# Substitutions in a minibinder against an Activator of Hsp90 ATPase homologue 1/2-like protein

The target is an Activator of Hsp90 ATPase homologue 1/2-like C-terminal domain-containing protein.

Target sequence: MALRATIEGVDPLFSHAPQPSGEPEQGGELPPSRVLHMLLPAPREIVYGAFVGDLHLWWPSSYTGFGEGTHAFIEDSVVGEEGPAGQLQVWGTVTEERPGELIEIAWTLAGSPDSPTRVRVEFSDADDGTLVLFTHDGWARGAEGAQQYAKYSEWRVILGRFAAFFGQPAEAVTET

Starting binder: MEEKEKKKEFKRYFRKFILAIKKAIDYYMEHNQEMALEIIREYREFKKRAEGVDDVDEIIEIIKKFLEFLERFIKEQ

The two are predicted to dock like this:
């Protein structure tokens, strides 16, 4: 569809996927959690360190507000990006962090700043590597939650880049 | 005074270095994933060499070696 990635107003984290038609405006049920996982051939400390400390390298520039030249980061409990001219866009805030094991983020770009969603990433030993379990949920009720859920349908693409950062094919990312 | 200026220049230099790496990784992820992986492997070696190093001149030397790799690598493509 049409270009949506303009600098005006910013945000466009994740391109707009086609909106579902015929969905109830007031669906009493919450959408399911978006759950993805992957097995990476490195120790937990290395995998966690790359996830948090190398966000600016593995996160694709086309899935950011500022695009080319942006610097995505997790610093001082803020998750966001800094554009080439020093512009700042906050994606969320870290609500829990246990290095090598867990990072949890209140993701504020999921529709309403007063109703953030939850991103949770868990790192555990598995075989000779690390199992990464990624969960996005905490959707609002009703139409707002459906829109939040639909907006973030492309985590497989994002996490496929993280898997590729460790030499794994995109198929290493399993969405449940 | 001289230390403050050196740190400022290093931070500016480092940001440009990181952006160059990111641009190369992004390009090769779409065009030749094996090339992106080689850059990422070299970046990981750079991080190992830089780990625990607090001397700015020493870190700059490590960065220069990586930039020489990157320049040669890109030219071969």
């Amino acid at each position: 569809m049409a270009l949506r990635a303009t600098i005006e107003g910013v945000d466009p984290l994740f391109s707009h996927a086609p909106q579902p038609s015929g969905e109830p405006e007031q669906g009493g049920e919450l959408p399911p959690s978006r759950v993805l996982h992957m097995l990476l051939p490195a120790p937990r400390e290395i995998v966690y360190g790359a996830f948090v400390g190398d966000l600016h390298l593995w996160w694709p520039s086309s899935y950011t507000g500022f695009g080319e030249g942006t610097h995505a980061f997790i610093e001082d409990s803020v998750v966001g990006e800094e554009g080439p001219a020093g512009q700042l866009q906050v994606w969320g805030t870290v609500t829990e962090e246990r290095p090598g094991e867990l990072i949890e983020i209140a993701w504020t770009l999921a529709g309403s700043p007063d109703s953030p969603t939850r991103v949770r990433v868990e790192f555990s030993d598995a075989d000779d590597g690390t199992l990464v379990l990624f969960t996005h949920d905490g959707w609002a009720r009703g139409a707002e939650g459906a829109q939040q859920y639909a907006k973030y349908s492309e985590w497989r693409v994002i996490l496929g880049r993280f898997a590729a950062f460790f030499g794994q094919p995109a198929e290493a990312v399993t969405e449940t | 005074m001289e230390e403050k200026e050196k740190k400022k220049e290093f931070k500016r230099y480092f940001r440009k270095f990181i952006l160059a790496i990111k641009k190369a990784i992004d390009y090769y992820m779409e065009h030749n994933q094996e090339m992106a992986l080689e850059i990422i492997r070299e970046y990981r070696e750079f991080k190992k060499r830089a780990e625990g190093v607090d001397d700015v001149d020493e870190i700059i030397e490590i960065i220069k070696k990586f930039l020489e790799f990157l320049e040669r690598f890109i030219k071969e493509q």

All structures and outcomes here come from computational prediction, and none has been measured.

## Trial 1: Arg15→Pro/Lys23→Tyr/Gln33→Ser

These substitutions leave the predicted affinity about the same. In the binder's first helix, proline gives up Arg15's contact with target His71 and its bonds to Glu82, while Tyr23 only grazes the target. Ser33, in the second helix, makes no lasting contact. Binder Met29 gains contact with target Phe165, which may compensate. The starting design remains the parent.

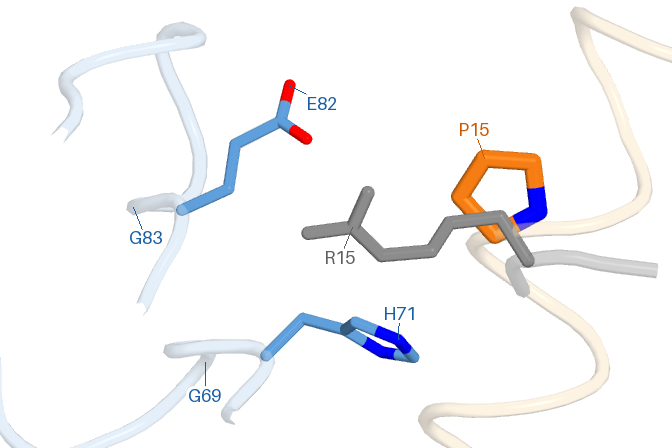
Arg15→Pro near target Gly69, His71 and Glu82, with the old side chain gray, the new one orange and target residues blue. In every panel, a dashed line is a polar contact in that particular model; the text counts only contacts that most of the models share.

## Trial 2: Ile25→Leu/Asp54→Glu

The prediction shows no real change. Leu25 sits more closely against target Leu57 than isoleucine does, while binder position 54, in a loop, stays clear of the target. A new salt bridge from binder Lys23 to target Glu68 brings no net benefit, and neither substitution is kept.

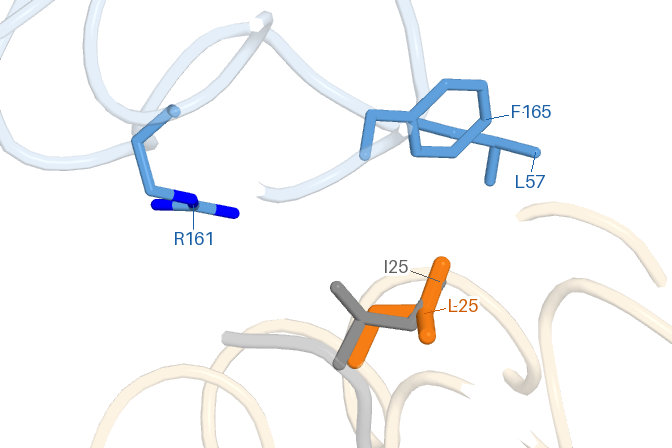
Ile25→Leu beside target Leu57, Arg161 and Phe165.

## Trial 3: Leu37→Met/Tyr43→Val

This second-helix variant is expected to be a weaker binder and is dropped. Met37 rests on target Gly167 as leucine does, but Val43 hardly reaches target Leu57, which the tyrosine ring covers. Lost hydrophobic contact is the likelier cause, though neither substitution is tested alone.

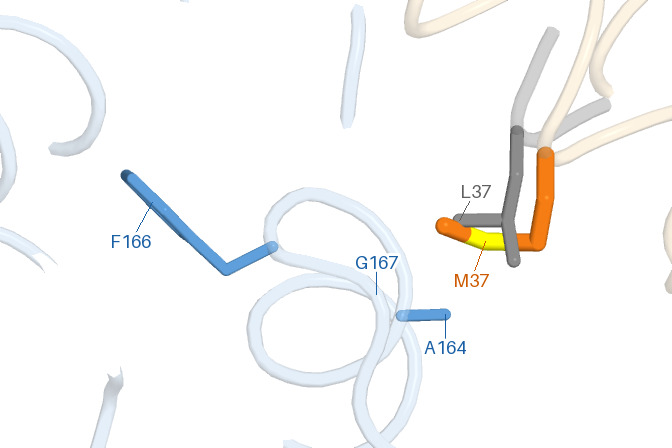
Leu37→Met beside target Ala164, Phe166 and Gly167.

## Trial 4: Ile18→Lys/Met35→Arg/Leu37→Asp

Predicted affinity increases, and this variant becomes the parent. Lys18, in the first helix, keeps isoleucine's contact with target His56 and extends to His71. Arg35 stays off the interface, Asp37 loosens the contact with target Gly167, and binder Tyr43 now meets target Asp54. Lysine's reach may help, but the credit belongs to the set.

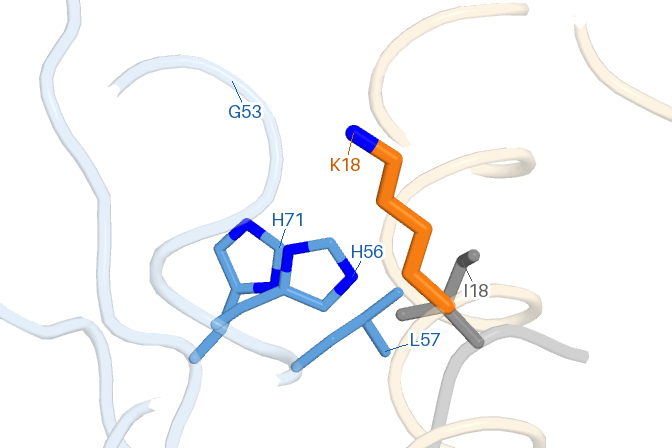
Ile18→Lys among target Gly53, His56, Leu57 and His71.

## Trial 5: Leu19→Asp

Leu19→Asp gives a predicted gain and is carried forward. Leucine only skims target Gly69 and Thr70, while aspartate lightly touches His56, and binder Lys22 loses its hydrogen bond to the target's Leu57 backbone. These contacts do not explain the gain, although a small carboxylate plausibly suits the nearby histidines better than a poorly buried hydrophobe.

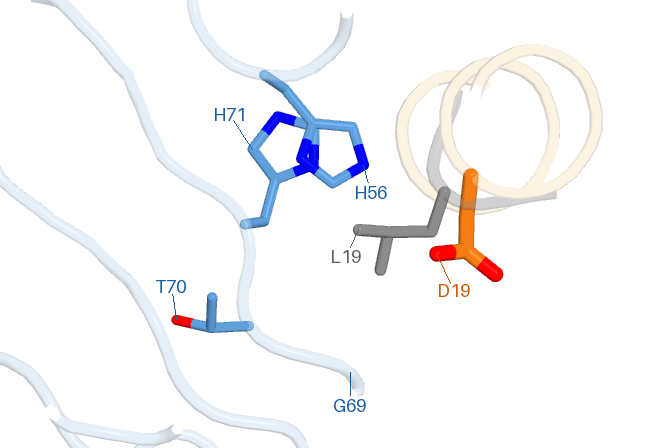
Leu19→Asp near target His56, Gly69, Thr70 and His71.

## Trial 6: Arg44→Leu/Ala50→Val

The pair comes out ahead in the prediction and joins the parent. In the second helix, Arg44 bonds to the backbone of target Phe165 and touches Phe166, whereas Leu44 settles against Ile46. Binder position 50 has no stable target contact with either residue. The new hydrophobic pairing is a plausible cause, though it is not isolated.

In this new parent, binder Lys18 lies by target Gly53, Asp54 and Leu57 instead of His71, and binder Asp19 hydrogen-bonds to His56 and His71.

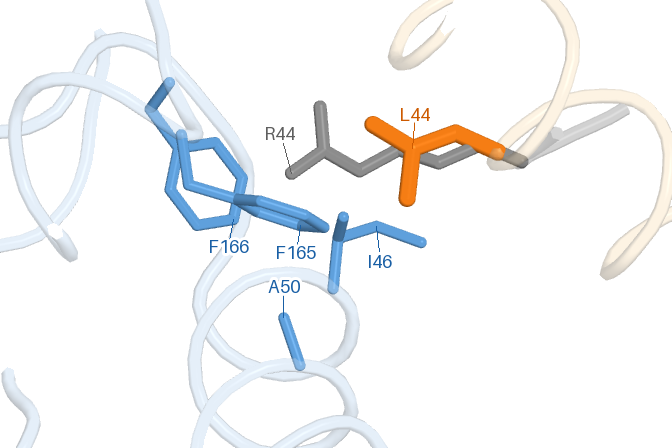
Arg44→Leu beside target Ile46, Ala50, Phe165 and Phe166.

## Trial 7: Asp19→Tyr/Ile25→Trp/Asp26→Glu

The result is a predicted loss, so the parent stands. Tyr19 trades the histidine hydrogen bonds for target Glu68 and Gly69. Glu26 keeps the salt bridge to target Arg161 but approaches the like charge of Glu68. Trp25 fills space against target Trp58, Arg161, Ala164 and Phe165, yet binder Met29 and Gln33 lose their hold on Ala164. The added bulk may displace useful contacts.

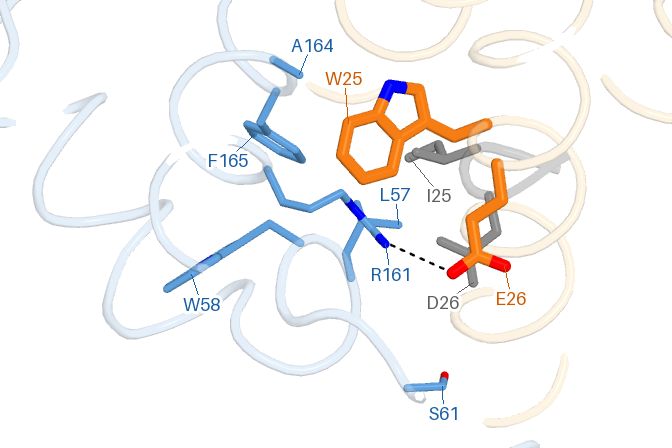
Ile25→Trp/Asp26→Glu near target Trp58, Arg161, Ala164 and Phe165.

## Trial 8: Ala36→Lys

Ala36→Lys is neutral in the prediction and is not kept. Unlike alanine, lysine reaches from the second helix to the backbone of target Ala164, but binder Gln33 loses its hydrogen bond there. One donor appears simply to replace another.

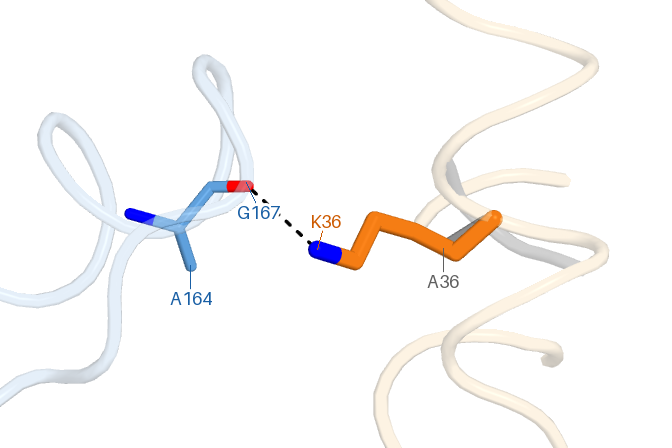
Ala36→Lys near target Ala164 and Gly167.

## Trial 9: Met29→Leu/Ala36→Lys

This variant is expected to be a much weaker binder and is discarded. The prediction cannot place it reliably on the target, so its contacts are unknown. Because Ala36→Lys alone is neutral, suspicion falls on Met29→Leu, at least in this combination. The parent's flexible methionine lies across target Arg161, Ala164 and Phe165, a surface that shorter, branched leucine may fit poorly.

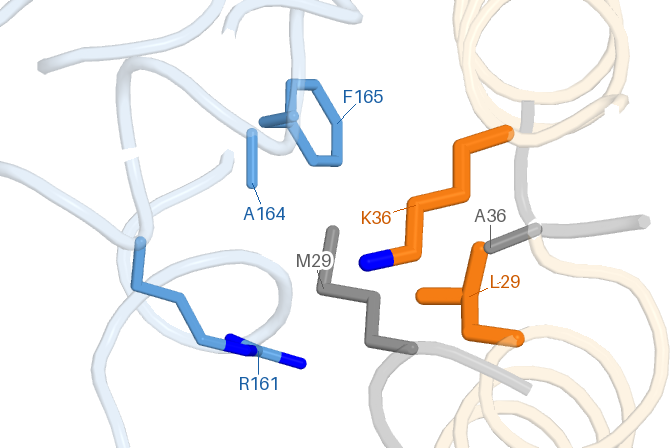
Met29→Leu/Ala36→Lys laid onto the parent's pose, beside target Arg161, Ala164 and Phe165.

## Trial 10: Phe17→Met

Predicted affinity decreases, and Phe17 is retained. Neither side chain at this first-helix position holds a contact with the target, and binder Tyr43 even gains one with target Phe165. The interface offers no explanation; the ring may support the binder's own fold.

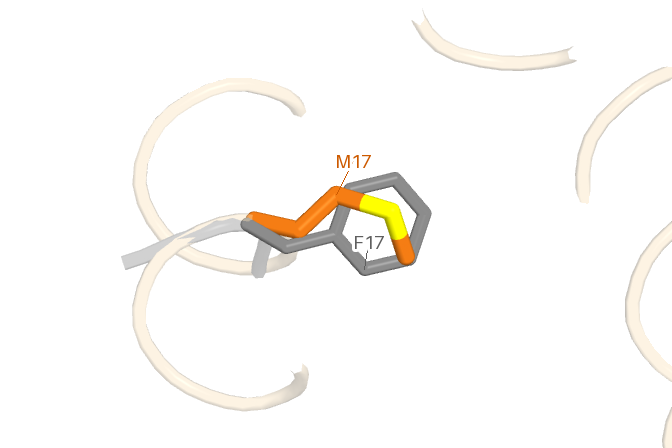
Phe17→Met, with no target residue close enough to draw.

## Trial 11: Lys18→Arg

Arginine comes out behind in the prediction despite keeping the charge. Lys18 bonds to the target's Gly53 backbone, forms a salt bridge with Asp54 and lies along Leu57. Arg18 turns to His71 instead, while binder Arg15 loses that histidine and Asp19 loses its bond to His56. The slimmer lysine seems to fit without disturbing its neighbours, and it stays.

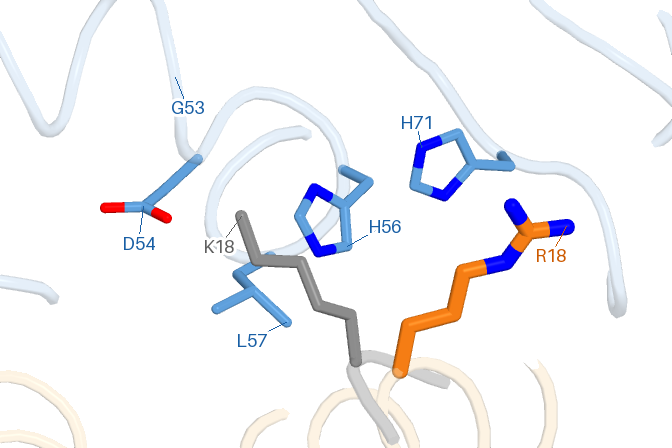
Lys18→Arg among target Gly53, Asp54, His56, Leu57 and His71.

## Trial 12: Lys22→Arg/Leu44→Gln/Lys47→Met

A large predicted loss rules out this set. Arg22 preserves the backbone hydrogen bonds to target His56 and Trp59 but no longer rests against His56. In the second helix, Gln44 leaves target Ile46 and Met47 gives up the salt bridge to target Asp54. Losing hydrophobic and ionic contacts together probably matters, though their shares cannot be separated.

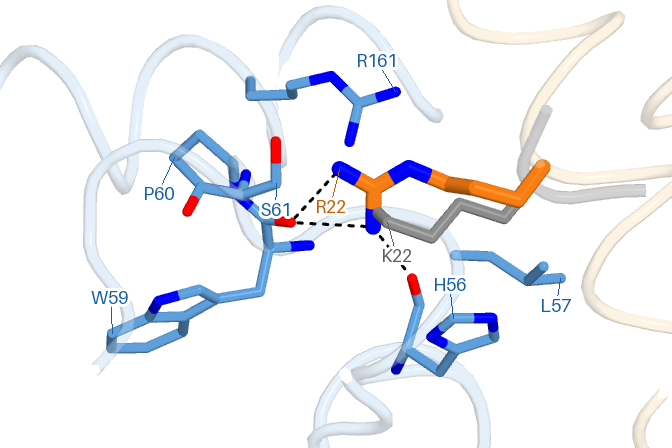
Lys22→Arg near target His56, Leu57, Trp59 and Arg161.

## Trial 13: Ala36→Lys/Lys75→Ala

Predicted binding is essentially unchanged, as is the parent. Lys36 again takes over from binder Gln33 at the backbone of target Ala164. Position 75, in the third helix, is off the interface as either lysine or alanine, consistent with its lack of effect.

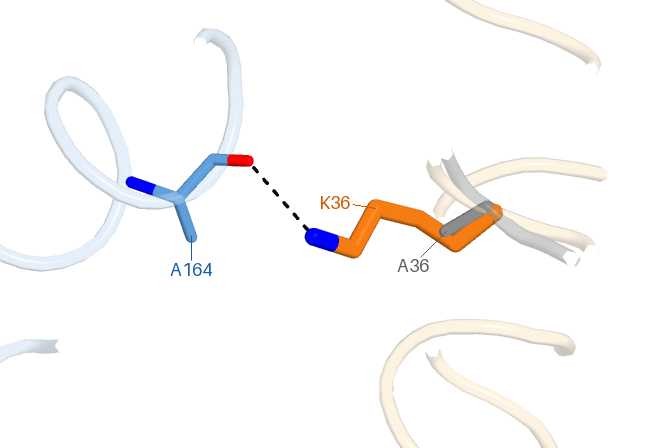
Ala36→Lys beside target Ala164.

## Trial 14: Arg15→Gln/Asp19→His/Tyr43→Phe

Predicted affinity decreases sharply, and the variant is set aside. Gln15 loses arginine's salt bridges to target Glu75 and Glu82, and His19 loses aspartate's bonds to His56 and His71. Phe43 still covers target Leu57 but lacks the hydroxyl that bonds to Asp54. Binder Lys18 also slips away from target Gly53 and Leu57. Since removing Arg15 is tolerated in trial 1, on an earlier parent, the combined loss of polar contacts is a safer explanation than arginine alone.

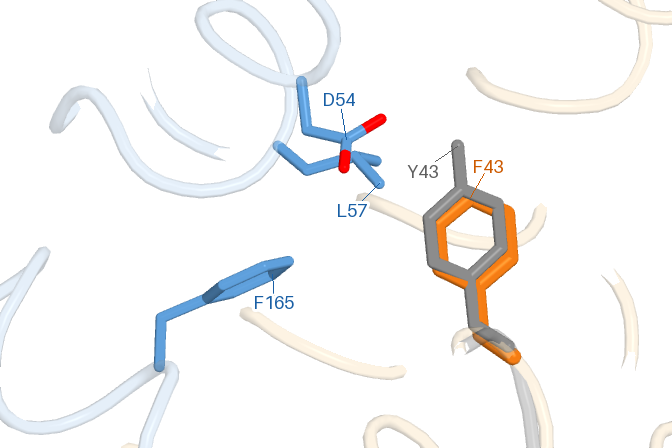
Tyr43→Phe beside target Asp54, Leu57 and Phe165.

## Trial 15: Lys11→Glu/Lys22→Ile/Lys47→Gln

This variant falls far behind in the prediction and is not adopted. Glu11 loses a marginal contact with target Glu75. Ile22 touches target His56, Leu57 and His71, but its side chain cannot donate lysine's hydrogen bonds to the backbone. Gln47 reduces the salt bridge with target Asp54 to a hydrogen bond. The binder shifts, and Lys18 leaves Asp54 too, suggesting that the replaced lysines help fix its position.

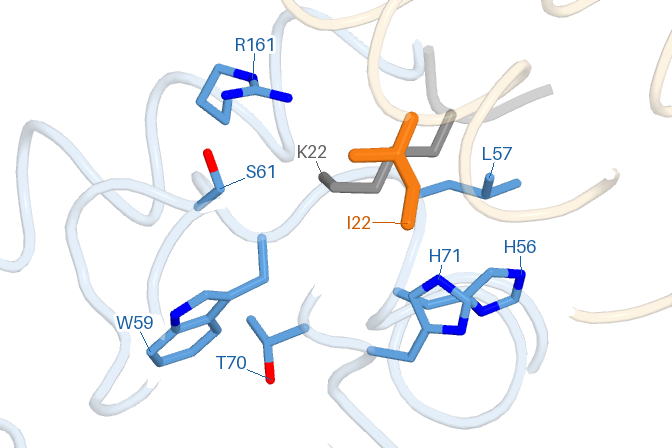
Lys22→Ile among target His56, Leu57, Trp59 and His71.

## Trial 16: Lys18→Phe/Ile21→Leu/Phe46→Val

These substitutions bring a predicted loss, and the parent is kept. Phe18 leans on target His56 and abandons Gly53, Asp54 and Leu57, while binder Asp19 and Lys22 lose their bonds to His56. New backbone bonds from binder Arg15 and Lys22 evidently do not compensate. Leu21 keeps the contact with target Leu57, and position 46 stays off the interface. Losing Lys18 may explain the result, as in trial 11, though the smaller Val46 could also affect the fold.

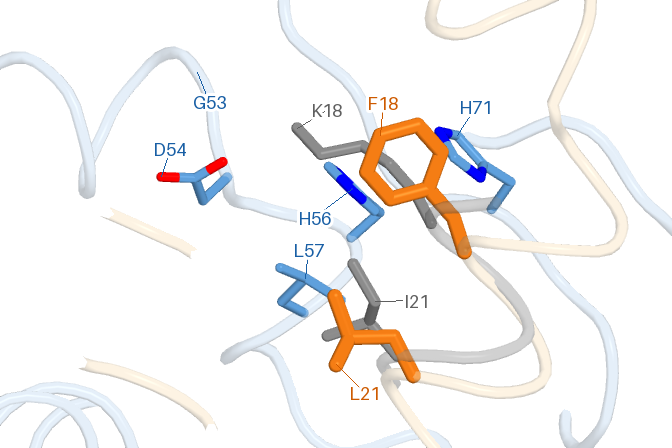
Lys18→Phe/Ile21→Leu near target Gly53, Asp54, His56 and Leu57.

## The resulting design and what the target wants

The best design comes from trial 6 and carries Ile18→Lys/Leu19→Asp/Met35→Arg/Leu37→Asp/Arg44→Leu/Ala50→Val. It is expected to be a much stronger binder than the starting design, and its interface is predicted with confidence.

Final binder: MEEKEKKKEFKRYFRKFKDAIKKAIDYYMEHNQERADEIIREYLEFKKRVEGVDDVDEIIEIIKKFLEFLERFIKEQ

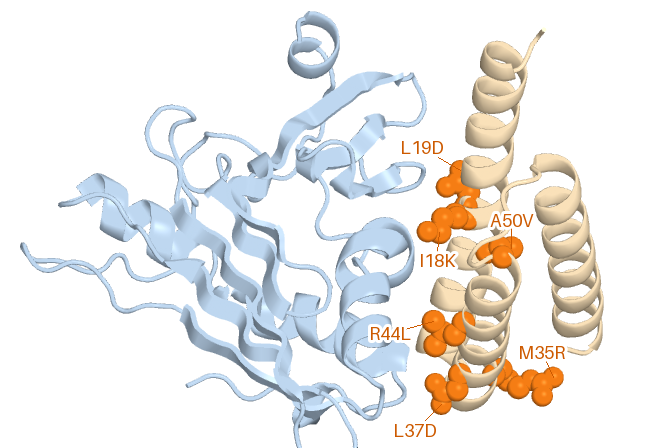
The final complex, with the target pale blue, the binder pale orange and side chains that differ from the start as orange spheres.

The predictions favor hydrophobic contacts bordered by well-placed polar groups on the binder's first two helices. Binder Ile21 and Tyr43 cover target Leu57, Met29 and Ile40 meet Phe165, and Leu44 meets Ile46. Target Asp54 takes positive charges from binder Lys18 and Lys47 and a hydroxyl from Tyr43. Binder Lys22 supplies a donor to the His56 and Trp59 backbone, and the small, acidic Asp19 suits the target's His56 and His71. At the edges, binder Arg15 pairs with target Glu75 and Glu82, and Asp26 with Arg161.

The clearest changes to avoid are Lys18→Arg, Phe17→Met and probably Met29→Leu, conservative as they look. Evidence from combined substitutions also argues against stripping the polar groups at binder positions 19, 22, 43 and 47, or adding bulk at 25. A new contact that merely displaces an existing one brings no predicted gain.